Designing a minibinder for an Actinomycetes HTH tetR-type domain-containing protein

How can a small helical binder cover a surface that mixes oily side chains, polar groups and charges? The site on this HTH tetR-type domain-containing protein from Actinomycetes presents all three, spread across helices and a loop.

Target sequence: MSDPHRPRKRTASAGETPRRRRGPVPTHSRDDIAVAAITLTDNEGLAGLSMRAVAAALGTGAASLYRYVASRDELLALMTDHVMRELRPYPAGHDQWLDAMVEMSRRQLQLYRRHSWLVDVTQQSPALGPEALAWLDHCLQVLEPVTASGRAKFEAIAMATGVTTLFARSELASQPALPPIDSHAYPHVARAISADATPAPTDRDLFEDALRSLLVGLLS

The starting binder, with 67 residues: MLENMSLSELMDAFIEALRRLIRLKKKEKENGSSEEIRKEIEEVEKELGKYMRGFNNKFIDRLLKIL

This is the structural model for those sequences.
């Protein structure tokens, strides 16, 4: 006796499911699960993320969640794609593709600041969902005036994302102050960090400068 | 396995996976959804994520090792 609890998933058990009537309306959607998981992970990091922890946050059992999300990897993909909705509405009104791409990357950096676990999901390689594909498609729309191959445009977008991730990761890492540099062993390092050789970058936006240089170099 | 792929190989794999996804989505629209097509789409979406993140990770790791 098959009792699949969907068209195909209701596996039948003899009358043991008299509650299958109009079983309770599902308490949670995939969006509800994503939001609970994002909130948990924003507060506790990826180490605190588990199906059990998400189920506890929703006031339900872990077995119930597996009907909607089959694995931790699928949960990470769902969370990642959900937070990417925050990049909408995508930038408009730029006359220059370069300005638009920098703004797209700046928004991506701000997304990483809001959800720091994004810089760590690379070790788990979640599936690329509809929002990530929409982001990519919009980047390609921004690059439409650029006379370069589609491959070059994909590479530029990927490398811009890499630089953005690098900056986000650097902001999260605490760096101890450099010890005094032995100028006899490392004279060029010592010179480079002296006040006379390193002007104070009061108005410089290194993130933006790096991205502009990268994108011009890759796409020109 | 990703550790052995060059940045160029990772991008090639990503673009090929994207081409597969486009073909599968067109097939689903023309012929209707099936369990086999949905499973293939899910697998390709996982491959797309894997190759894109593999590319980004290798790029970032190379930059960090230069420093």
């Amino acid at each position: 006796m098959s009792d699949p609890h969907r068209p195909r998933k209701r596996t039948a058990s003899a009358g043991e499911t008299p509650r299958r009537r109009r079983g309770p309306v599902p308490t949670h959607s995939r969006d509800d699960i994503a939001v609970a998981a994002i909130t948990l992970t924003d507060n506790e990091g990826l180490a605190g993320l588990s199906m059990r922890a998400v189920a506890a946050a929703l006031g339900t059992g872990a077995a119930s969640l597996y009907r909607y999300v089959a694995s931790r990897d699928e949960l990470l993909a769902l969370m990642t794609d959900h937070v990417m909705r925050e990049l909408r509405p995508y930038p408009a009104g730029h006359d220059q593709w370069l300005d638009a791409m920098v703004e797209m990357s700046r928004r991506q950096l701000q997304l990483y600041r809001r959800h720091s676990w994004l810089v760590d999901v690379t070790q788990q390689s979640p599936a690329l969902g509809p929002e990530a594909l929409a982001w990519l498609d919009h980047c390609l729309q921004v690059l439409e005036p650029v006379t370069a191959s589609g491959r070059a445009k994909f590479e530029a977008i990927a490398m811009a994302t890499g630089v953005t991730t690098l900056f986000a990761r650097s902001e999260l890492a605490s760096q101890p102050a450099l010890p005094p540099i032995d100028s006899h062993a490392y004279p060029h390092v010592a010179r480079a960090i002296s006040a006379d050789a390193t002007p104070a970058p009061t108005d410089r936006d290194l993130f933006e400068d790096a991205l502009r240089s990268l994108l011009v170099g890759l796409l020109s | 396995m990703l550790e052995n792929m060059s940045l160029s190989e990772l991008m090639d794999a990503f673009i090929e996976a994207l081409r597969r996804l486009i073909r599968l989505k067109k097939k689903e629209k023309e012929n209707g959804s099936s369990e086999e097509i949905r499973k293939e789409i899910e697998e390709v979406e996982k491959e797309l994520g894997k190759y894109m993140r593999g590319f980004n990770n290798k790029f970032i790791d190379r930059l960090l090792k230069i420093l």

All structures and outcomes here are computed, so even plausible effects on binding remain unmeasured. Each trial alters the template, meaning the best design so far, and is compared with it. Substitutions always refer to the binder.

Problem: What does R53Y, in helix 2, do to the starting design?

Solution: Predicted affinity is higher, and the variant becomes the template. Tyrosine keeps arginine's contacts with target T122, S125 and P126 and adds L128, suggesting that a ring suits this nonpolar loop. Meanwhile, binder N57 shifts toward target Q123, and binder M52 loosens its contact with target A158.

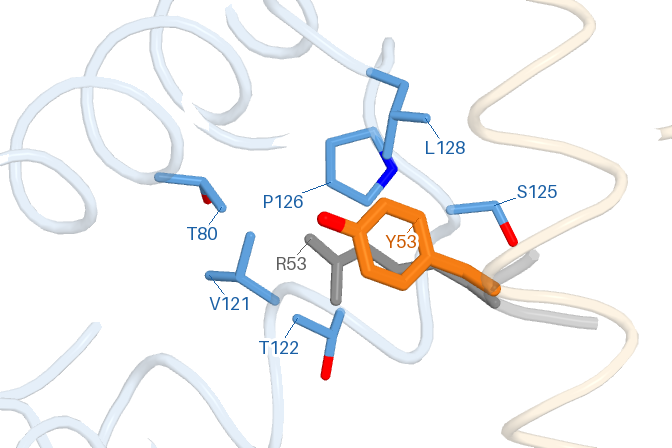
R53Y near target T122, S125, P126 and L128, with the old side chain gray, the new one orange and target residues blue. Throughout, dashed lines are the polar contacts of just the one model drawn; a bond that most other predictions lack is treated as absent in the text.

Problem: How does the neighboring substitution M52F fare?

Solution: It outperforms the template in silico and is kept. Methionine only grazes target L128 and A158, whereas phenylalanine rests against both and reaches T161. The broad, rigid ring probably fills this space more fully.

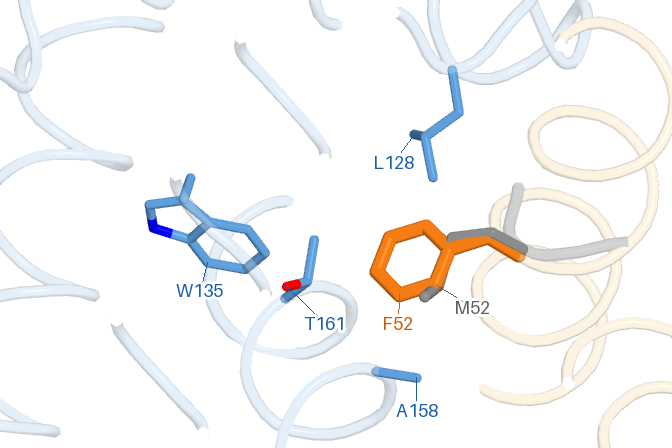
M52F with target L128, W135, A158 and T161.

Problem: What happens when L18V in helix 1 joins N57H and I60V in helix 2?

Solution: Predicted affinity is about the same, so the template stands. Shortening the side chains costs position 18 its contact with target F154, and position 60 its contact with target T165. Histidine lies against target Q123 and moves position 57's hydrogen bond from that residue's backbone to target T122's. These effects may be small or may cancel.

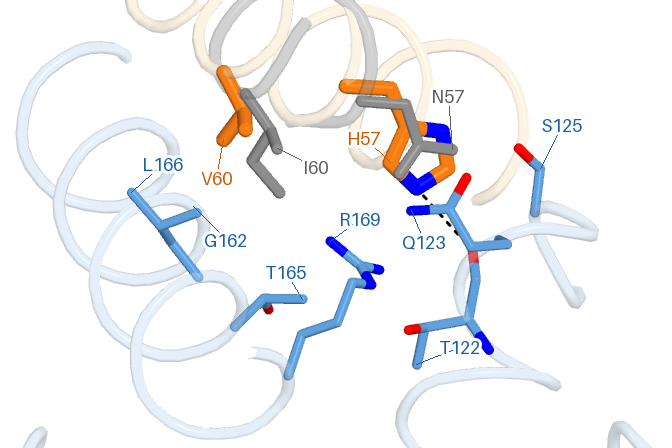
N57H and I60V with target T122, Q123, G162 and T165.

Problem: What about L18Q, N56S and F59L together?

Solution: The variant scores far below the template and is dropped. In the template, L18 touches target F154, N56 meets target T161, and F59 covers target M159 and V163. The variant cannot be placed reliably on the target. Weakened nonpolar packing is a possible cause, but this trial cannot single out a substitution.

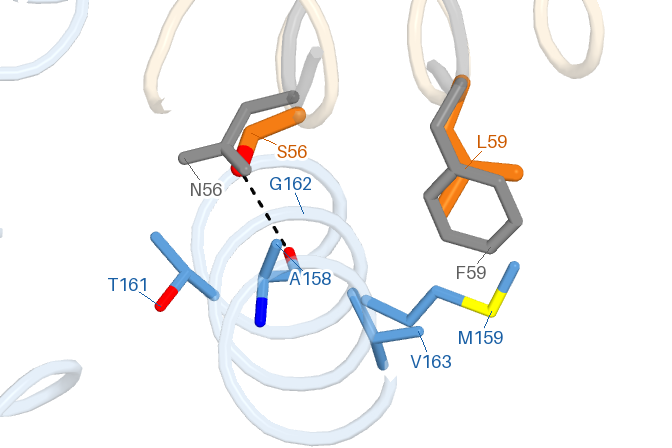
N56S and F59L with target A158, M159, T161, G162 and V163.

Problem: How does I60P affect the design?

Solution: It is expected to reduce affinity, so isoleucine stays. Proline still touches target G162 but loses T165. It also lacks the backbone amide hydrogen used in helical bonding, so it may distort helix 2.

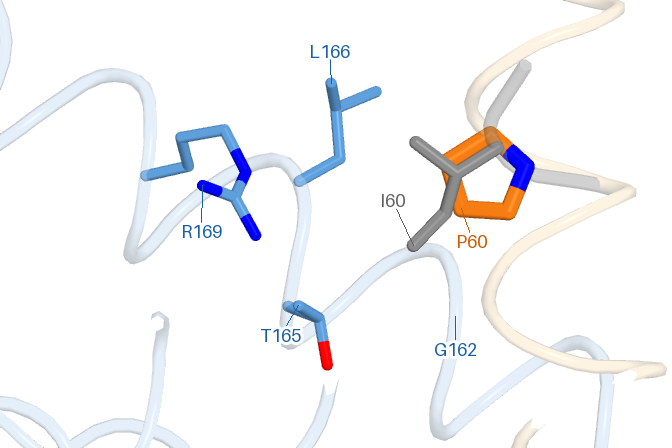
I60P with target G162, T165 and L166.

Problem: What does N56S do alone?

Solution: It scores above the template and is carried forward. Where asparagine leans on target T161, serine hydrogen-bonds to the backbone of target A158 and G162. Binder F52 also gains target W135 and I157, so the smaller residue may let helix 2 settle closer. The earlier collapse therefore points to L18Q, F59L or the combination.

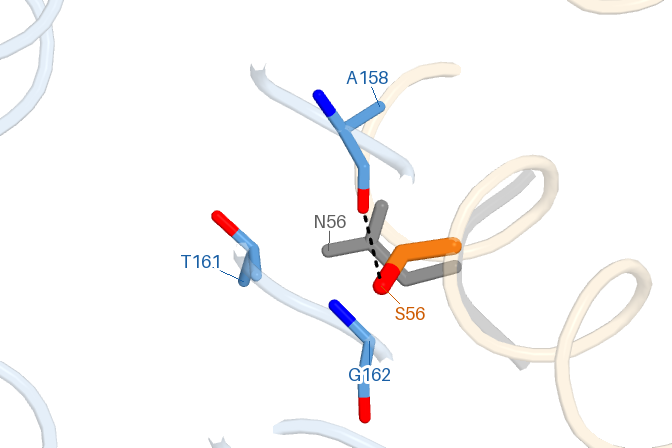
N56S with target A158, T161 and G162.

Problem: What follows from R20K and L21Y in helix 1, plus F55Y in helix 2?

Solution: Together they are expected to enhance affinity, and all enter the template. Position 20 has no lasting target contact before or after. Position 21 still touches target L133, and position 55 still covers target E155, A158 and M159. With small gains and losses elsewhere, the contacts neither explain the improvement nor identify its source.

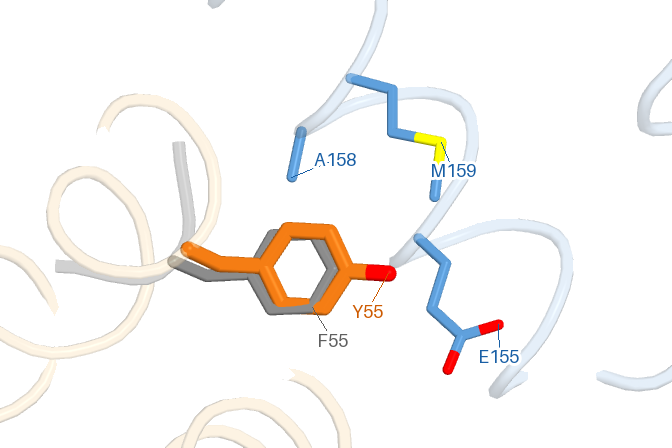
F55Y with target E155, A158 and M159.

Problem: How does the design respond to Y55K?

Solution: Predicted affinity is far lower, and tyrosine is retained. Its ring spans target E155, A158 and M159, while the lysine variant has no dependable modelled arrangement. Although lysine could in principle pair with that glutamate, the flat surface shared by phenylalanine and tyrosine appears to matter more.

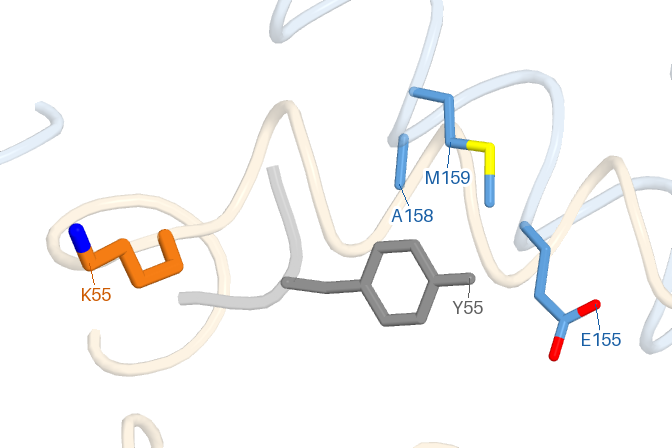
Y55K, laid onto the earlier design's pose, with target E155, A158 and M159.

Problem: What is the effect of N31E in helix 1?

Solution: It scores about level with the template and is not adopted. Neither side chain holds a target contact, so the added charge probably has little to act on.

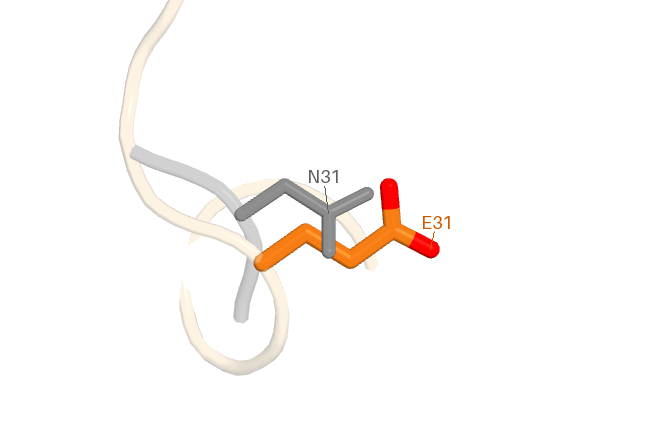
N31E, with no target residue close enough to draw.

Problem: How does E45Y in helix 2 compare?

Solution: Predicted affinity is essentially unchanged, and glutamate stays. Both residues touch target L128 and G129 and form a backbone-to-backbone hydrogen bond with L128, which needs no particular side chain. Tyrosine also reaches target P130 and L133, without evident benefit.

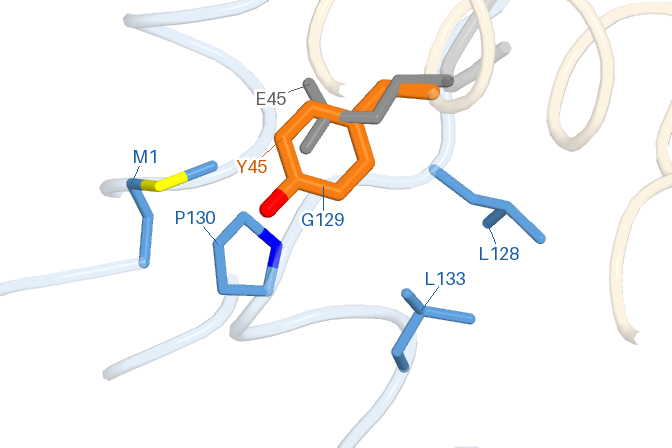
E45Y with target L128, G129, P130 and L133.

Problem: What does S8D, early in helix 1, change?

Solution: The designs perform alike in silico, so serine remains. Aspartate keeps the backbone hydrogen bond to target R151 and replaces serine's side-chain bond with a salt bridge. It also sits near target E155, whose repulsion may offset that attraction.

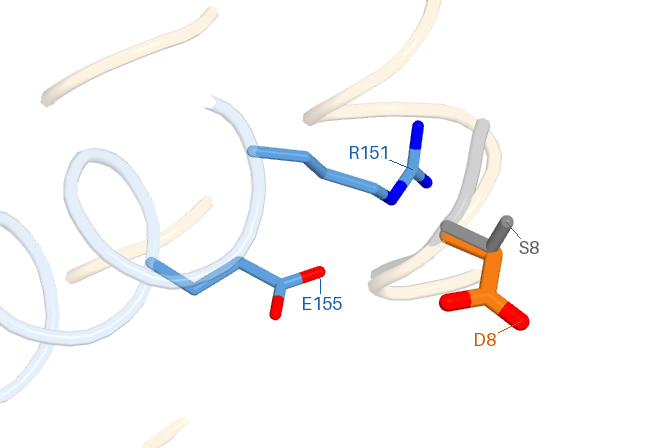
S8D with target R151 and E155.

Problem: How does I60V fare on its own?

Solution: It roughly ties with the template, which stands. Isoleucine now touches target G162, V163 and L166, and valine loses only V163. Since shortening is tolerated, proline's penalty more likely comes from its backbone.

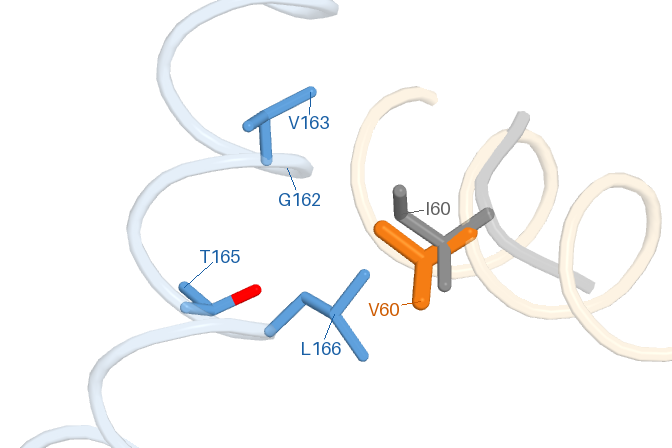
I60V with target G162, V163 and L166.

Problem: What happens with D12W in helix 1?

Solution: It underperforms in silico and is discarded. Aspartate forms a salt bridge with target R151, which tryptophan merely brushes. Bulk seems a poor replacement for this charge pair.

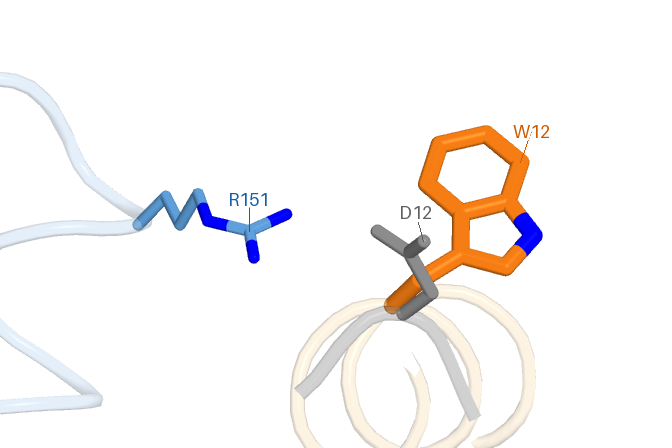
D12W with target R151.

Problem: What does R62E, late in helix 2, do?

Solution: Predicted affinity hardly moves, and arginine stays. Neither residue engages the target consistently, which probably explains why reversing the charge is tolerated.

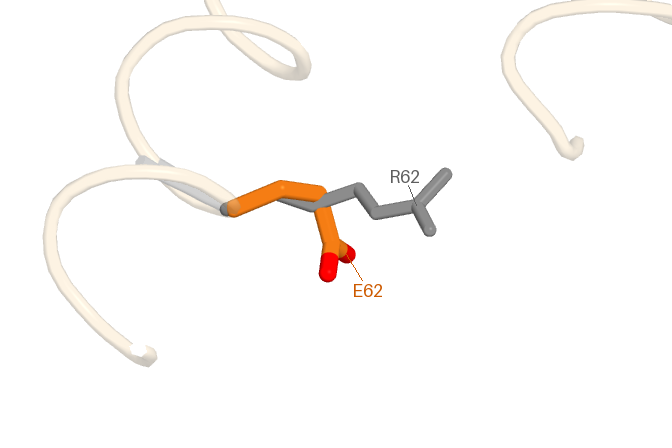
R62E, with no target residue near enough to show.

Problem: How does E42D in helix 2 perform?

Solution: It scores about the same and is set aside. Both acids lie near the negatively charged target E74, so shortening the side chain presumably leaves any repulsion in place.

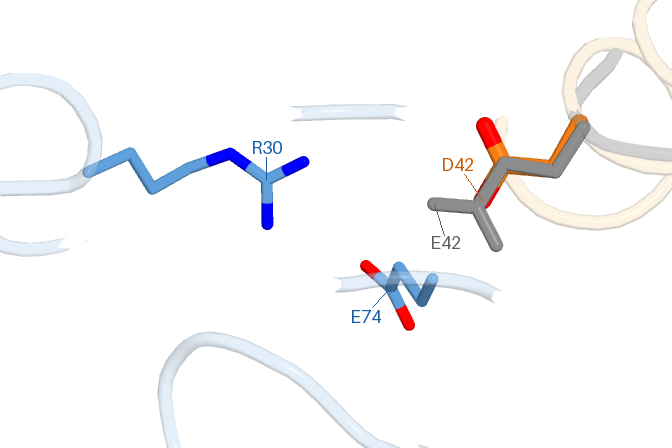
E42D with target R30 and E74.

Problem: What is the effect of F14D in helix 1?

Solution: It is expected to reduce affinity sharply and is rejected. Phenylalanine nestles among target L128, L136 and F154, whereas the aspartate variant yields no trustworthy bound model. Removing the ring and burying a charge among oily groups are both likely to be costly.

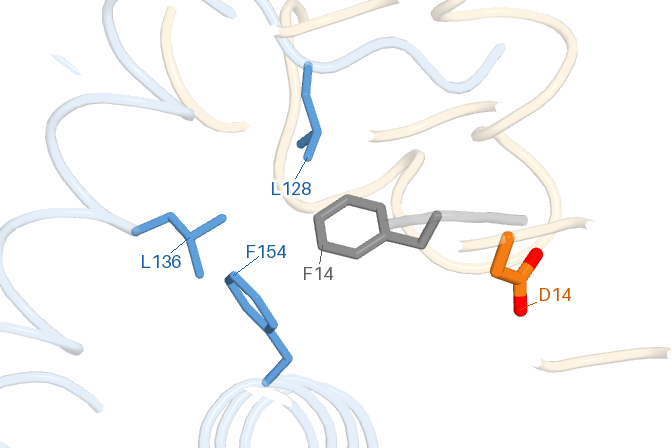
F14D, laid onto the earlier design's pose, with target L128, L136 and F154.

Problem: What does L18V do by itself?

Solution: Predicted affinity is similar, and leucine remains. Valine loses the contact with target F154, which thus appears dispensable, perhaps because binder M11, F14 and I15 also cover that ring.

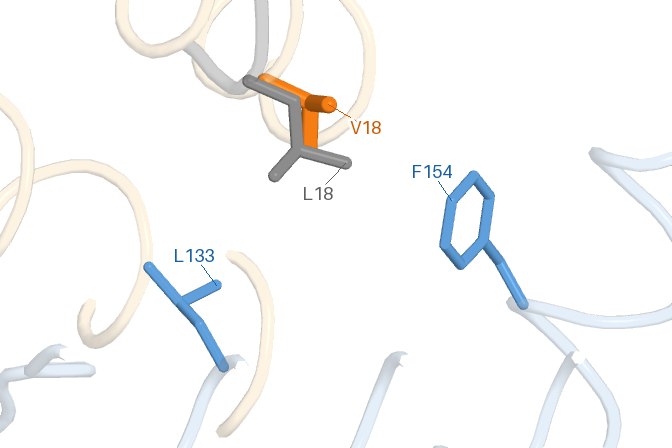
L18V with target L133 and F154.

The best design carries R20K, L21Y, M52F, R53Y, F55Y and N56S. It scores far above the start, and its interface is predicted with confidence.

Final sequence: MLENMSLSELMDAFIEALRKYIRLKKKEKENGSSEEIRKEIEEVEKELGKYFYGYSNKFIDRLLKIL

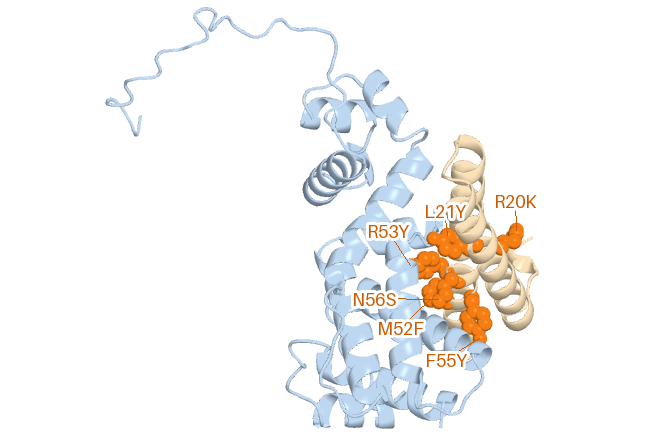
The final complex, with the target pale blue, the binder pale orange and side chains that differ from the start as orange spheres.

What does this target want from a binder? The predictions favor an aromatic center: F14 against target L128, L136 and F154; F52 against target L128, W135, I157, A158 and T161; Y53 along the target loop at P126 and L128; and a ring at position 55 over target E155, A158 and M159. Among these, they favor a small hydrogen-bonding serine at binder position 56. Nonpolar binder residues M11, I15, L48, F59 and I60 extend the modelled interface, while acidic D12 pairs with target R151.

The predictions tolerate valine at binder positions 18 and 60 and the charge changes tried away from the interface. They argue against replacing the rings at 14 or 55 with charged residues, putting proline at 60, trading the salt bridge at 12 for bulk, or combining L18Q with F59L.